# Shaping a nanobody against a TerB-C domain-containing protein

The target is a TerB-C domain-containing protein from an unclassified Bradyrhizobium.

Target sequence: MLTWEGLDRPYTELVQLLEQRGSMPRSEFDRHARDIGLLPDGAIERINDWSFDRFDDALIEDGDVVVLAPHLRGRLSEMKDKAA

Starting nanobody, numbered sequentially along the chain: QVQLVESGGGLVQPGGSLRLSCAASRSLSSFIYIGWYRQAPGKERESVASHRSGRPPKYADSVKGRFTISRDNAKNTVYLQMNSLKPEDTAVYYCTTIPYRTQVRSWGQGTQVTVSS

Co-folded model of the target and the binder:
């Protein structure tokens, strides 16, 4: 089960997908979110709420293209290594 | 798109103070997050101060006790008060915001702060 401190599935799965891709068109992000039972705007808000607690900043940068915040990639990787 | 314009940078001697301003094109109440980053030559951009709506401000360890983020909602302006400045604070300082409704990050163009004798 993919669970991190303060963030559970299915949100963690969506974060990992975006991490693997780096970025994707918003419509593609929306499709993935809906496929796992999430409303896309709500998922972004929940993940960023969690990211503010962990990294003092938003992990997901919204727009026509949804981007994993490049300046947080290393911190996310470090956090995941500790959870492993 | 939110527009952010930083000002107030300049040359200052060690131990001095500066107040940076960041004028936003939207009401500050529309942002879940307002922050200050800085980037020195040859270094990565780093968070200096962050303010998530409804939470206390947070600061990088290197600036705690010396820098304070604040706001004037009537002027749609965010401030960074910088006291006891050191040469290592020399950088371009950037204001950044994220609104509640869409989480589209905006950055200002930056303002140069140089701390030198």
């Amino acid at each position: 089960m993919l669970t991190w401190e303060g963030l559970d599935r299915p949100y963690t799965e969506l974060v990992q997908l975006l991490e693997q891709r780096g970025s994707m068109p918003r419509s593609e992000f929306d499709r993935h979110a809906r496929d796992i039972g999430l409303l896309p705007d709500g998922a972004i808000e929940r993940i960023n709420d969690w990211s503010f607690d962990r990294f003092d900043d938003a992990l997901i940068e919204d727009g026509d293209v949804v981007v994993l915040a490049p300046h947080l990639r290393g911190r996310l990787s470090e956090m995941k290594d500790k959870a492993a | 798109q939110v527009q952010l314009v930083e000002s107030g940078g300049g040359l200052v001697q060690p131990g001095g103070s500066l107040r940076l301003s960041c004028a936003a094109s939207r009401s500050l109440s529309s942002f879940i997050y307002i922050g200050w980053y800085r980037q020195a030559p040859g270094k990565e951009r780093e968070s200096v101060a962050s303010h998530r709506s409804g939470r206390p401000p947070k600061y990088a360890d290197s600036v705690k006790g010396r820098f304070t983020i604040s706001r004037d909602n009537a002027k749609n302006t965010v401030y960074l008060q910088m006291n006891s400045l050191k040469p290592e604070d020399t950088a371009v300082y950037y204001c950044t915001t994220i609104p509640y409704r869409t989480q589209v990050r905006s950055w200002g163009q930056g303002t140069q702060v140089t701390v030198s004798s």

Every structure and binding outcome here comes from prediction, not measurement.

## Round 1: Q103N

Problem: For predicted binding, is the Q103N nanobody an upgrade or a downgrade?

Solution: A downgrade. Q103, in the binder's CDR3 loop, rests against target I44 and E45, hydrogen-bonds to N48 and pairs backbones with D62. Asparagine keeps the amide but is one carbon shorter, which may cost it that reach. The variant has no reliable docked position, and the starting design remains the parent, the best design so far.

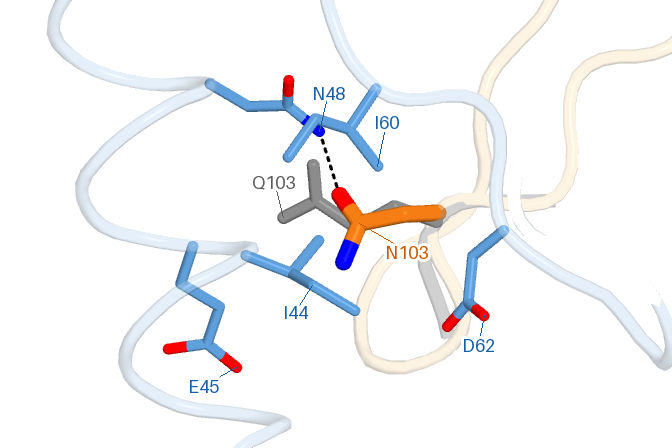
Q103N near target I44, E45, N48 and D62, with the old side chain gray, the new one orange and target residues blue. Throughout, dashed lines are the polar contacts of just the one model drawn; the text goes by what most predictions agree on, which may be fewer bonds.

## Round 2: R52Y+Y100E

Problem: Is R52Y+Y100E a predicted improvement on the parent or a regression?

Solution: A regression, with uncertain placement. In CDR2, R52 forms salt bridges with target D49 and D53, which tyrosine cannot make. In CDR3, Y100 grazes target E45, where glutamate could be repelled. Either replacement may suit this acidic surface poorly.

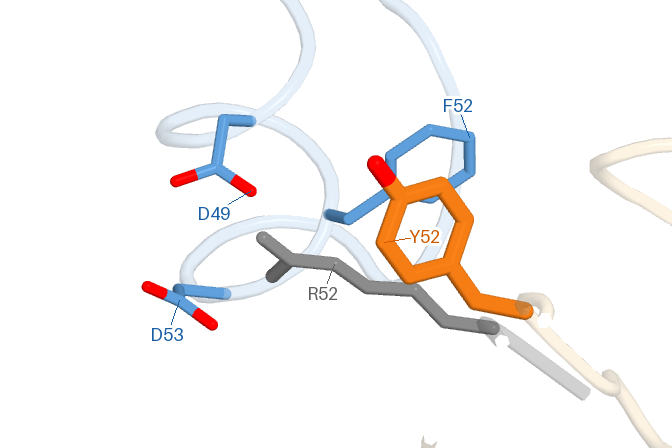
R52Y beside target D49, F52 and D53.

## Round 3: I32M+I98V+T102G

Problem: Is I32M+I98V+T102G expected to make this a weaker binder?

Solution: No, a stronger one is predicted, and it becomes the parent. Methionine keeps CDR1's contact with target F52. In CDR3, the smaller V98 lets go of target A58, while G102 brushes target G63 as well as the D62 that threonine grazed.

Elsewhere, binder R105 gains a hydrogen bond to the target's A58 backbone and, with binder W107, settles against target H71. The binder loses R52's bridge to target D53, along with Q103's backbone bond and V104's contact with target D62. Smaller side chains may let CDR3 sit differently, but no single replacement can take the credit.

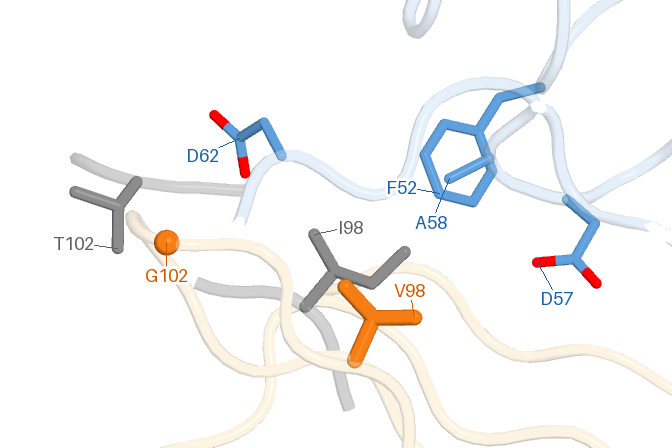
T102G and I98V with target F52, D57, A58 and D62.

## Round 4: V104R

Problem: Suppose V104R is introduced. What happens to predicted binding?

Solution: It improves, and R104 is carried forward. Neither side chain holds a steady target contact from this CDR3 position, though binder S50 gains a hydrogen bond to the target's D56 backbone. Longer-range attraction between arginine and the acidic surface is a plausible explanation.

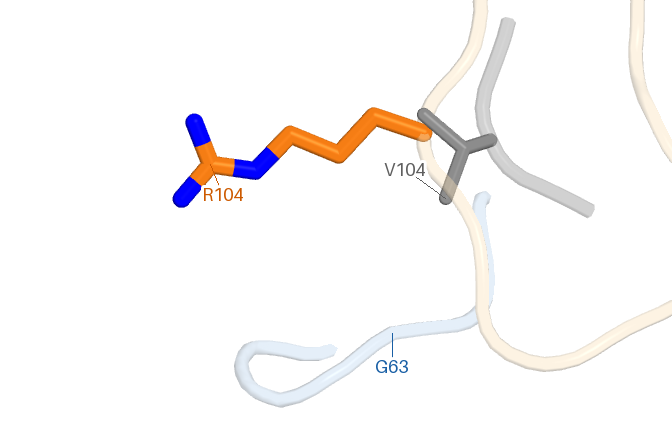
V104R near target G63.

## Round 5: M32Q+R52Y+R105K

Problem: Say we engineer in M32Q+R52Y+R105K. Gain, loss, or no real change in modelled binding?

Solution: A large loss, with no dependable placement. In the parent, M32 leans on target F52, R52 pairs with target D49, and CDR3's R105 bridges target D57 and E61. Tyrosine removes a charge, while lysine keeps one but lacks arginine's broad hydrogen-bonding group. The three effects cannot be separated.

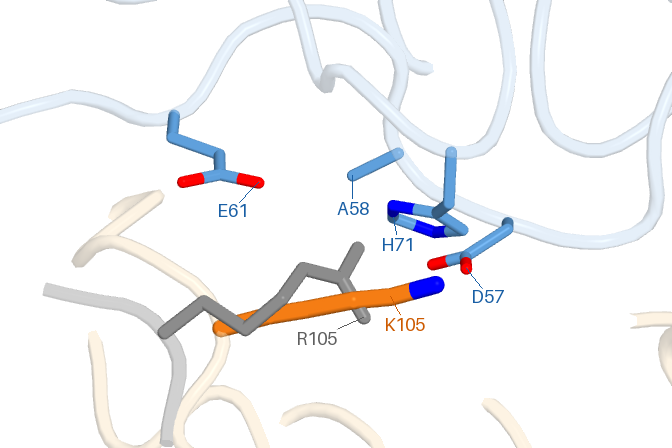
R105K, overlaid on the parent's pose, with target D57, A58, E61 and H71.

## Round 6: Y33N+P99L+Q103N

Problem: Suppose someone swaps in Y33N+P99L+Q103N. Is that an upgrade for predicted binding?

Solution: No, a steep downgrade, with no convincing docked position. The parent's Y33, in CDR1, lies against target F52 and D57, while Q103 now only skims target D62 and G63. Binder P99 has no steady partner, but its rigid ring might help shape CDR3.

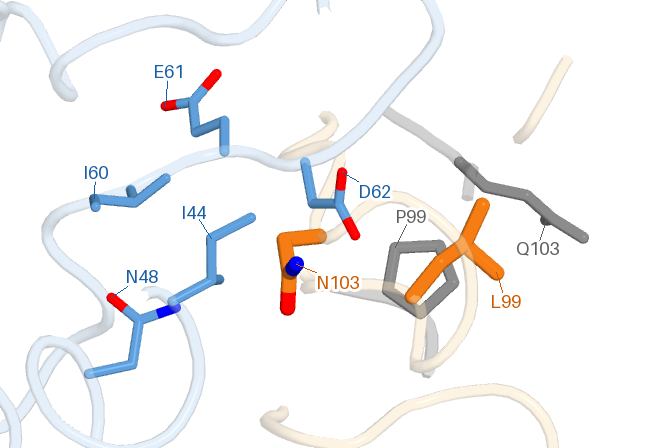
Q103N and P99L, overlaid on the parent's pose, with target I44, N48, I60, E61 and D62.

## Round 7: Y33N+Q103N

Problem: For computed binding, is Y33N+Q103N an upgrade or a downgrade?

Solution: A large downgrade. The nanobody shifts: N33 keeps target F52 but loses D57, and N103 makes only glancing contacts. Binder R52 and R55 gain bridges to target D53, yet framework residue Y37 loses its hydrogen bonds to target D57 and H71. Losing that anchor may outweigh the gains. Q103N is a suspect, since it also fares worse alone.

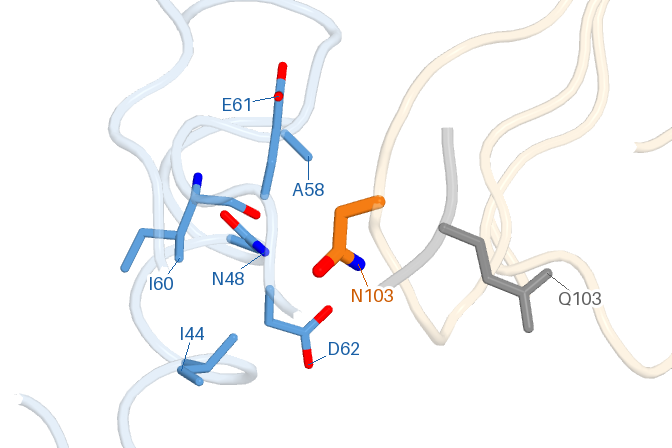
Q103N, with the parent overlaid on the new pose, near target I44, N48, A58, I60, E61 and D62.

## Round 8: Y33N+S50A

Problem: In predicted binding, is Y33N+S50A an improvement or a regression?

Solution: An improvement, and the new parent. N33 only brushes target F52, D57 and A58, and binder M32 leaves target F52. In CDR2, A50 gives up serine's hydrogen bond but still rests on target D56.

Meanwhile, binder R55 gains contact with target F52 and a bridge to D53, and binder R52 reaches target N48. Trimming these side chains may make room for the arginines. Y33N is evidently tolerable in this pairing, though neither replacement is tested alone.

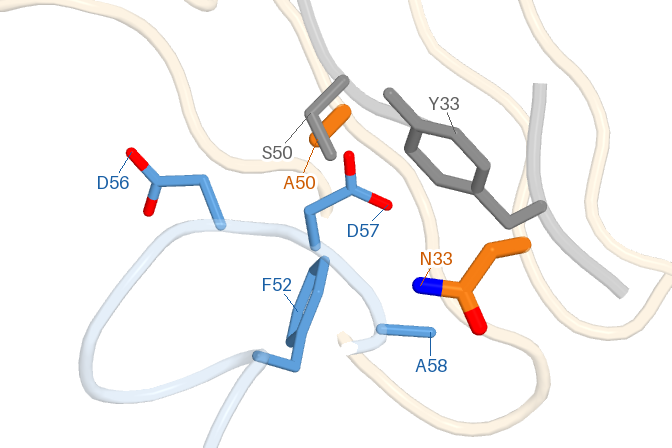
Y33N and S50A with target F52, D56, D57 and A58.

## Round 9: A50S+P99L+Y100A

Problem: Does A50S+P99L+Y100A weaken predicted binding?

Solution: Yes, greatly, and placement becomes unreliable. A50 sits against target D56, while P99 and Y100 have no lasting target contacts, so contacts explain little. Both variants carrying P99L fare very poorly, which hints at a role for proline in loop shape.

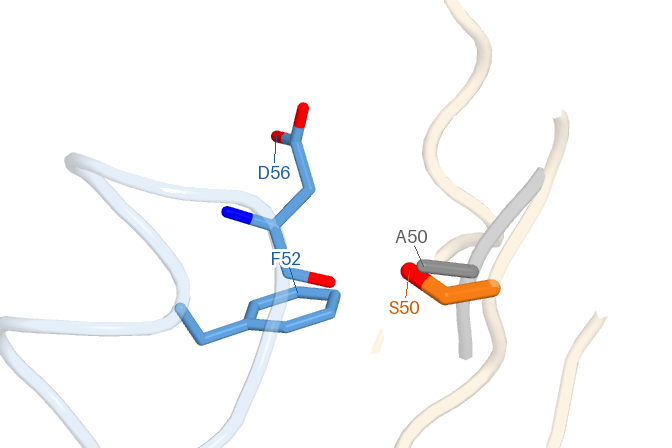
A50S, overlaid on the parent's pose, beside target F52 and D56.

## Round 10: R104V

Problem: Suppose R104V is introduced. What is expected to happen to binding?

Solution: It probably weakens. R104 only grazes target D62, and valine finds no steady partner. Neighbouring binder Q103 also loses the backbone bond to target D62 that this parent has regained. Together with round 4, this favors arginine over valine in two backgrounds, perhaps through charge or loop positioning.

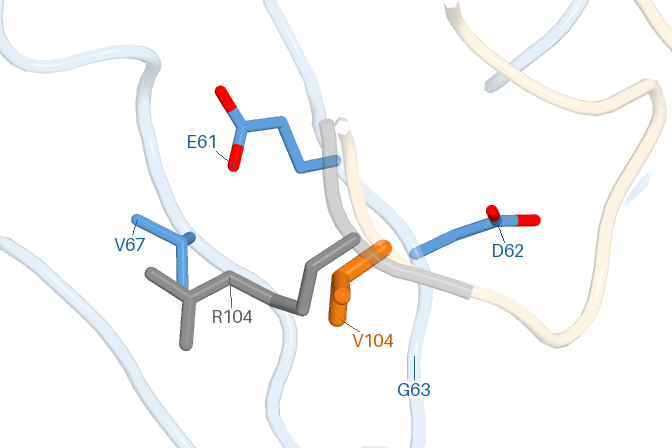
R104V near target E61, D62, G63 and V67.

## Round 11: A50L+R101Y

Problem: Say we build in A50L+R101Y. Predicted gain, loss, or no real change?

Solution: A heavy loss, without a trustworthy docked position. Tyrosine cannot keep the salt bridge from CDR3's R101 to target D41, and leucine may crowd the spot where alanine meets target D56. Either could be responsible.

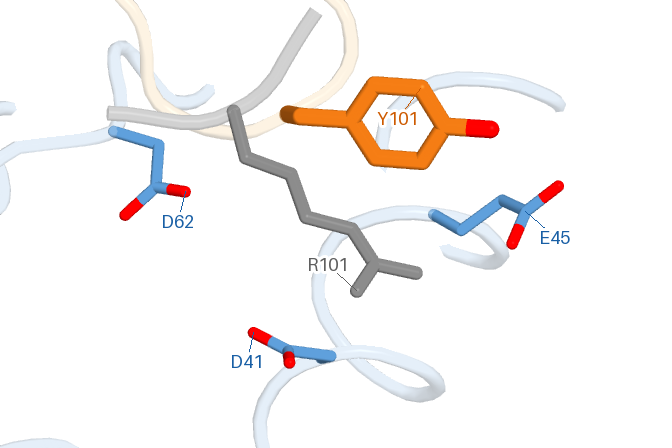
R101Y, overlaid on the parent's pose, with target D41, E45 and D62.

## Round 12: R52T

Problem: If someone swaps in R52T, is that an upgrade for modelled binding?

Solution: No, a severe downgrade. R52 lies along target N48, D49 and F52 and forms a salt bridge with D49. Short, neutral threonine probably supplies neither the reach nor the attraction. This replacement alone is enough to leave docking uncertain.

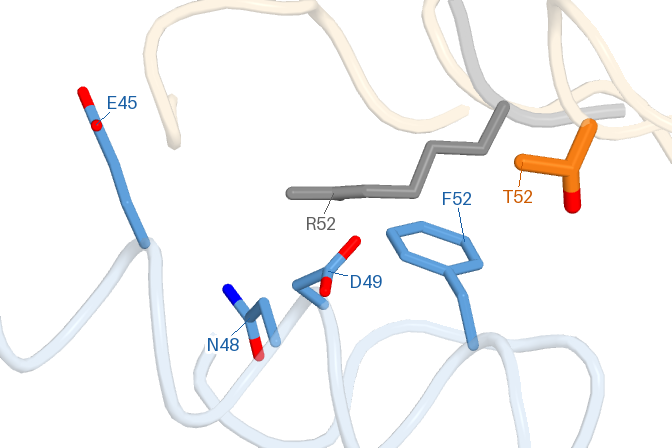
R52T with target E45, N48, D49 and F52.

## Round 13: R104S+R105V

Problem: Is R104S+R105V a predicted upgrade or downgrade?

Solution: A major downgrade, with no settled placement. R105 bridges target D57 and E61, hydrogen-bonds to the A58 backbone and leans on H71. Valine's side chain can make none of those polar links, and R104S removes a second positive charge near target D62.

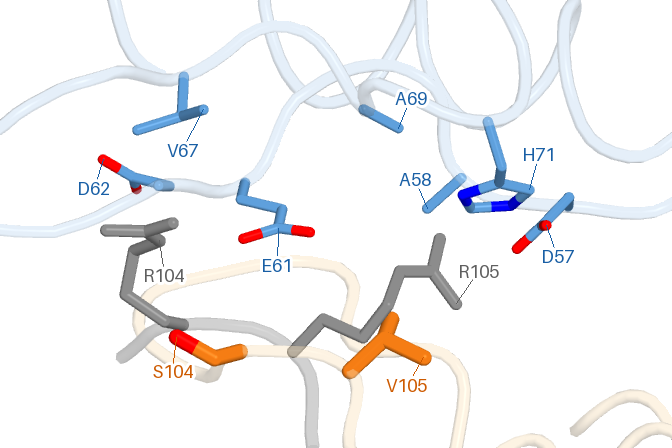
R105V and R104S with target D57, A58, E61, D62 and H71.

## Round 14: A50S+Y100A

Problem: Against the parent, is A50S+Y100A a computed improvement or a regression?

Solution: A regression. Serine trades alanine's close contact with target D56 for a hydrogen bond to its backbone, and binder position 100 has no steady partner either way. The contacts don't explain the decline, but an added hydrogen bond clearly does not guarantee a better design.

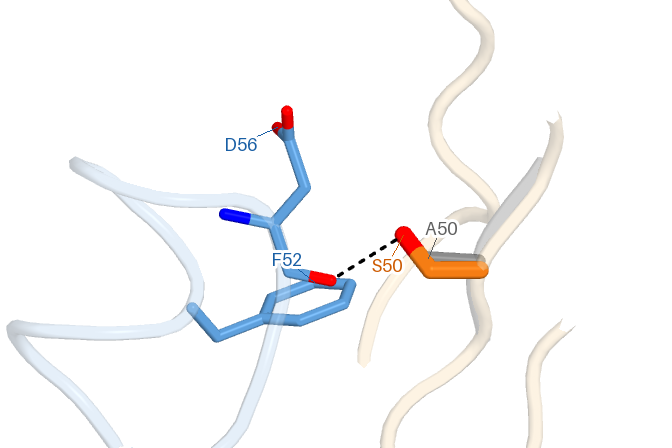
A50S beside target F52 and D56.

## Round 15: G102T+R105P

Problem: Does G102T+R105P make for a weaker binder in the predictions?

Solution: Yes, by a wide margin, and its placement is doubtful. The parent's G102 hydrogen-bonds through its backbone to target D62, a geometry threonine might disturb. Proline removes R105's means of bridging target D57 and E61 and may also constrain the loop.

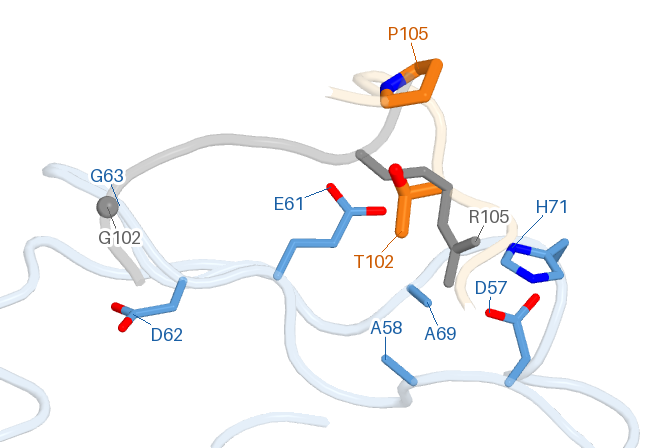
R105P and G102T with target D57, E61, D62, G63 and H71.

## Round 16: V98I+R105Y

Problem: Suppose V98I+R105Y goes in. What happens to modelled binding?

Solution: It weakens sharply, with no reliable docking. V98 now rests on target A58, as isoleucine does in the starting design, so R105Y is the likelier cause. Tyrosine offers bulk but no positive charge for target D57 and E61.

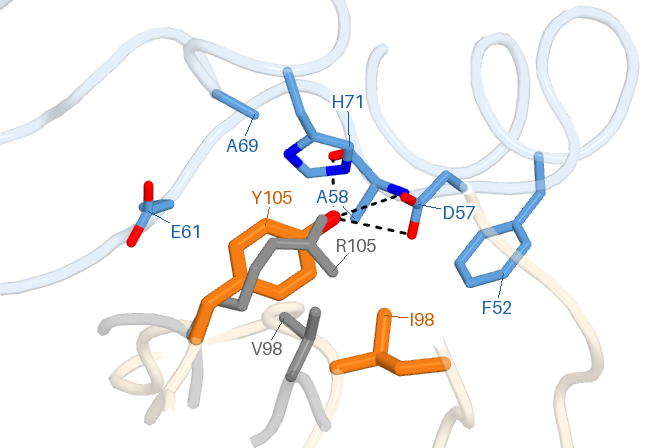
R105Y and V98I with target F52, D57, A58, E61 and H71.

## Round 17: A50S+P56F

Problem: Say we introduce A50S+P56F. Gain, loss, or no real change in predicted binding?

Solution: A large loss, with placement unresolved. Binder A50 meets target D56, while binder P56 only skims target F52. Exchanging proline for bulky phenylalanine might distort CDR2 beside R55, though serine could also contribute.

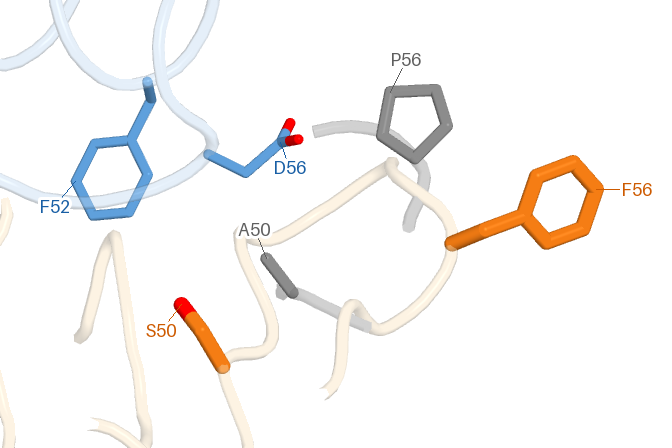
A50S and P56F with target F52 and D56.

## The final design

The round 8 design is the overall best, carrying I32M+Y33N+S50A+I98V+T102G+V104R. Its predicted binding is far better than the starting nanobody's, and its interface is modelled with confidence.

Final sequence: QVQLVESGGGLVQPGGSLRLSCAASRSLSSFMNIGWYRQAPGKERESVAAHRSGRPPKYADSVKGRFTISRDNAKNTVYLQMNSLKPEDTAVYYCTTVPYRGQRRSWGQGTQVTVSS

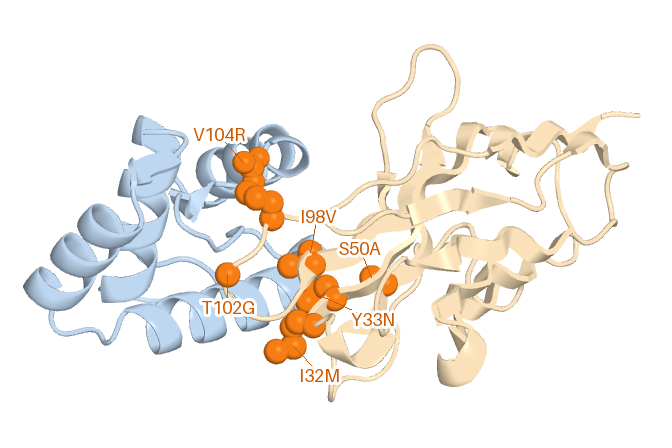
The final complex, with the target pale blue, the binder pale orange and side chains that differ from the start as orange spheres.

## What this target wants

The predictions favor long, positive side chains facing the target's acidic residues. The clearest case is binder R52, at target D49 and F52. Binder R105 appears similarly important at target D57 and E61: every variant replacing it fares far worse, even with lysine, although each carries other replacements. Binder R55, K58 and R101 add bridges to target D53, D56 and D41, respectively, and R104 beats valine despite little direct contact.

Around those charges, the binder's aromatic Y37 and W107 meet target H71, with Y37 also hydrogen-bonding to target D57. Small binder residues fit close in, with A50 at target D56, V98 at target A58 and G102 at target D62, though their benefits appear only in combination. At binder position 103, glutamine is favored over asparagine.

The predictions argue against removing the interface arginines or shortening Q103. More tentatively, they discourage adding negative charge at binder position 100, enlarging A50, or replacing the loop prolines P56 and P99.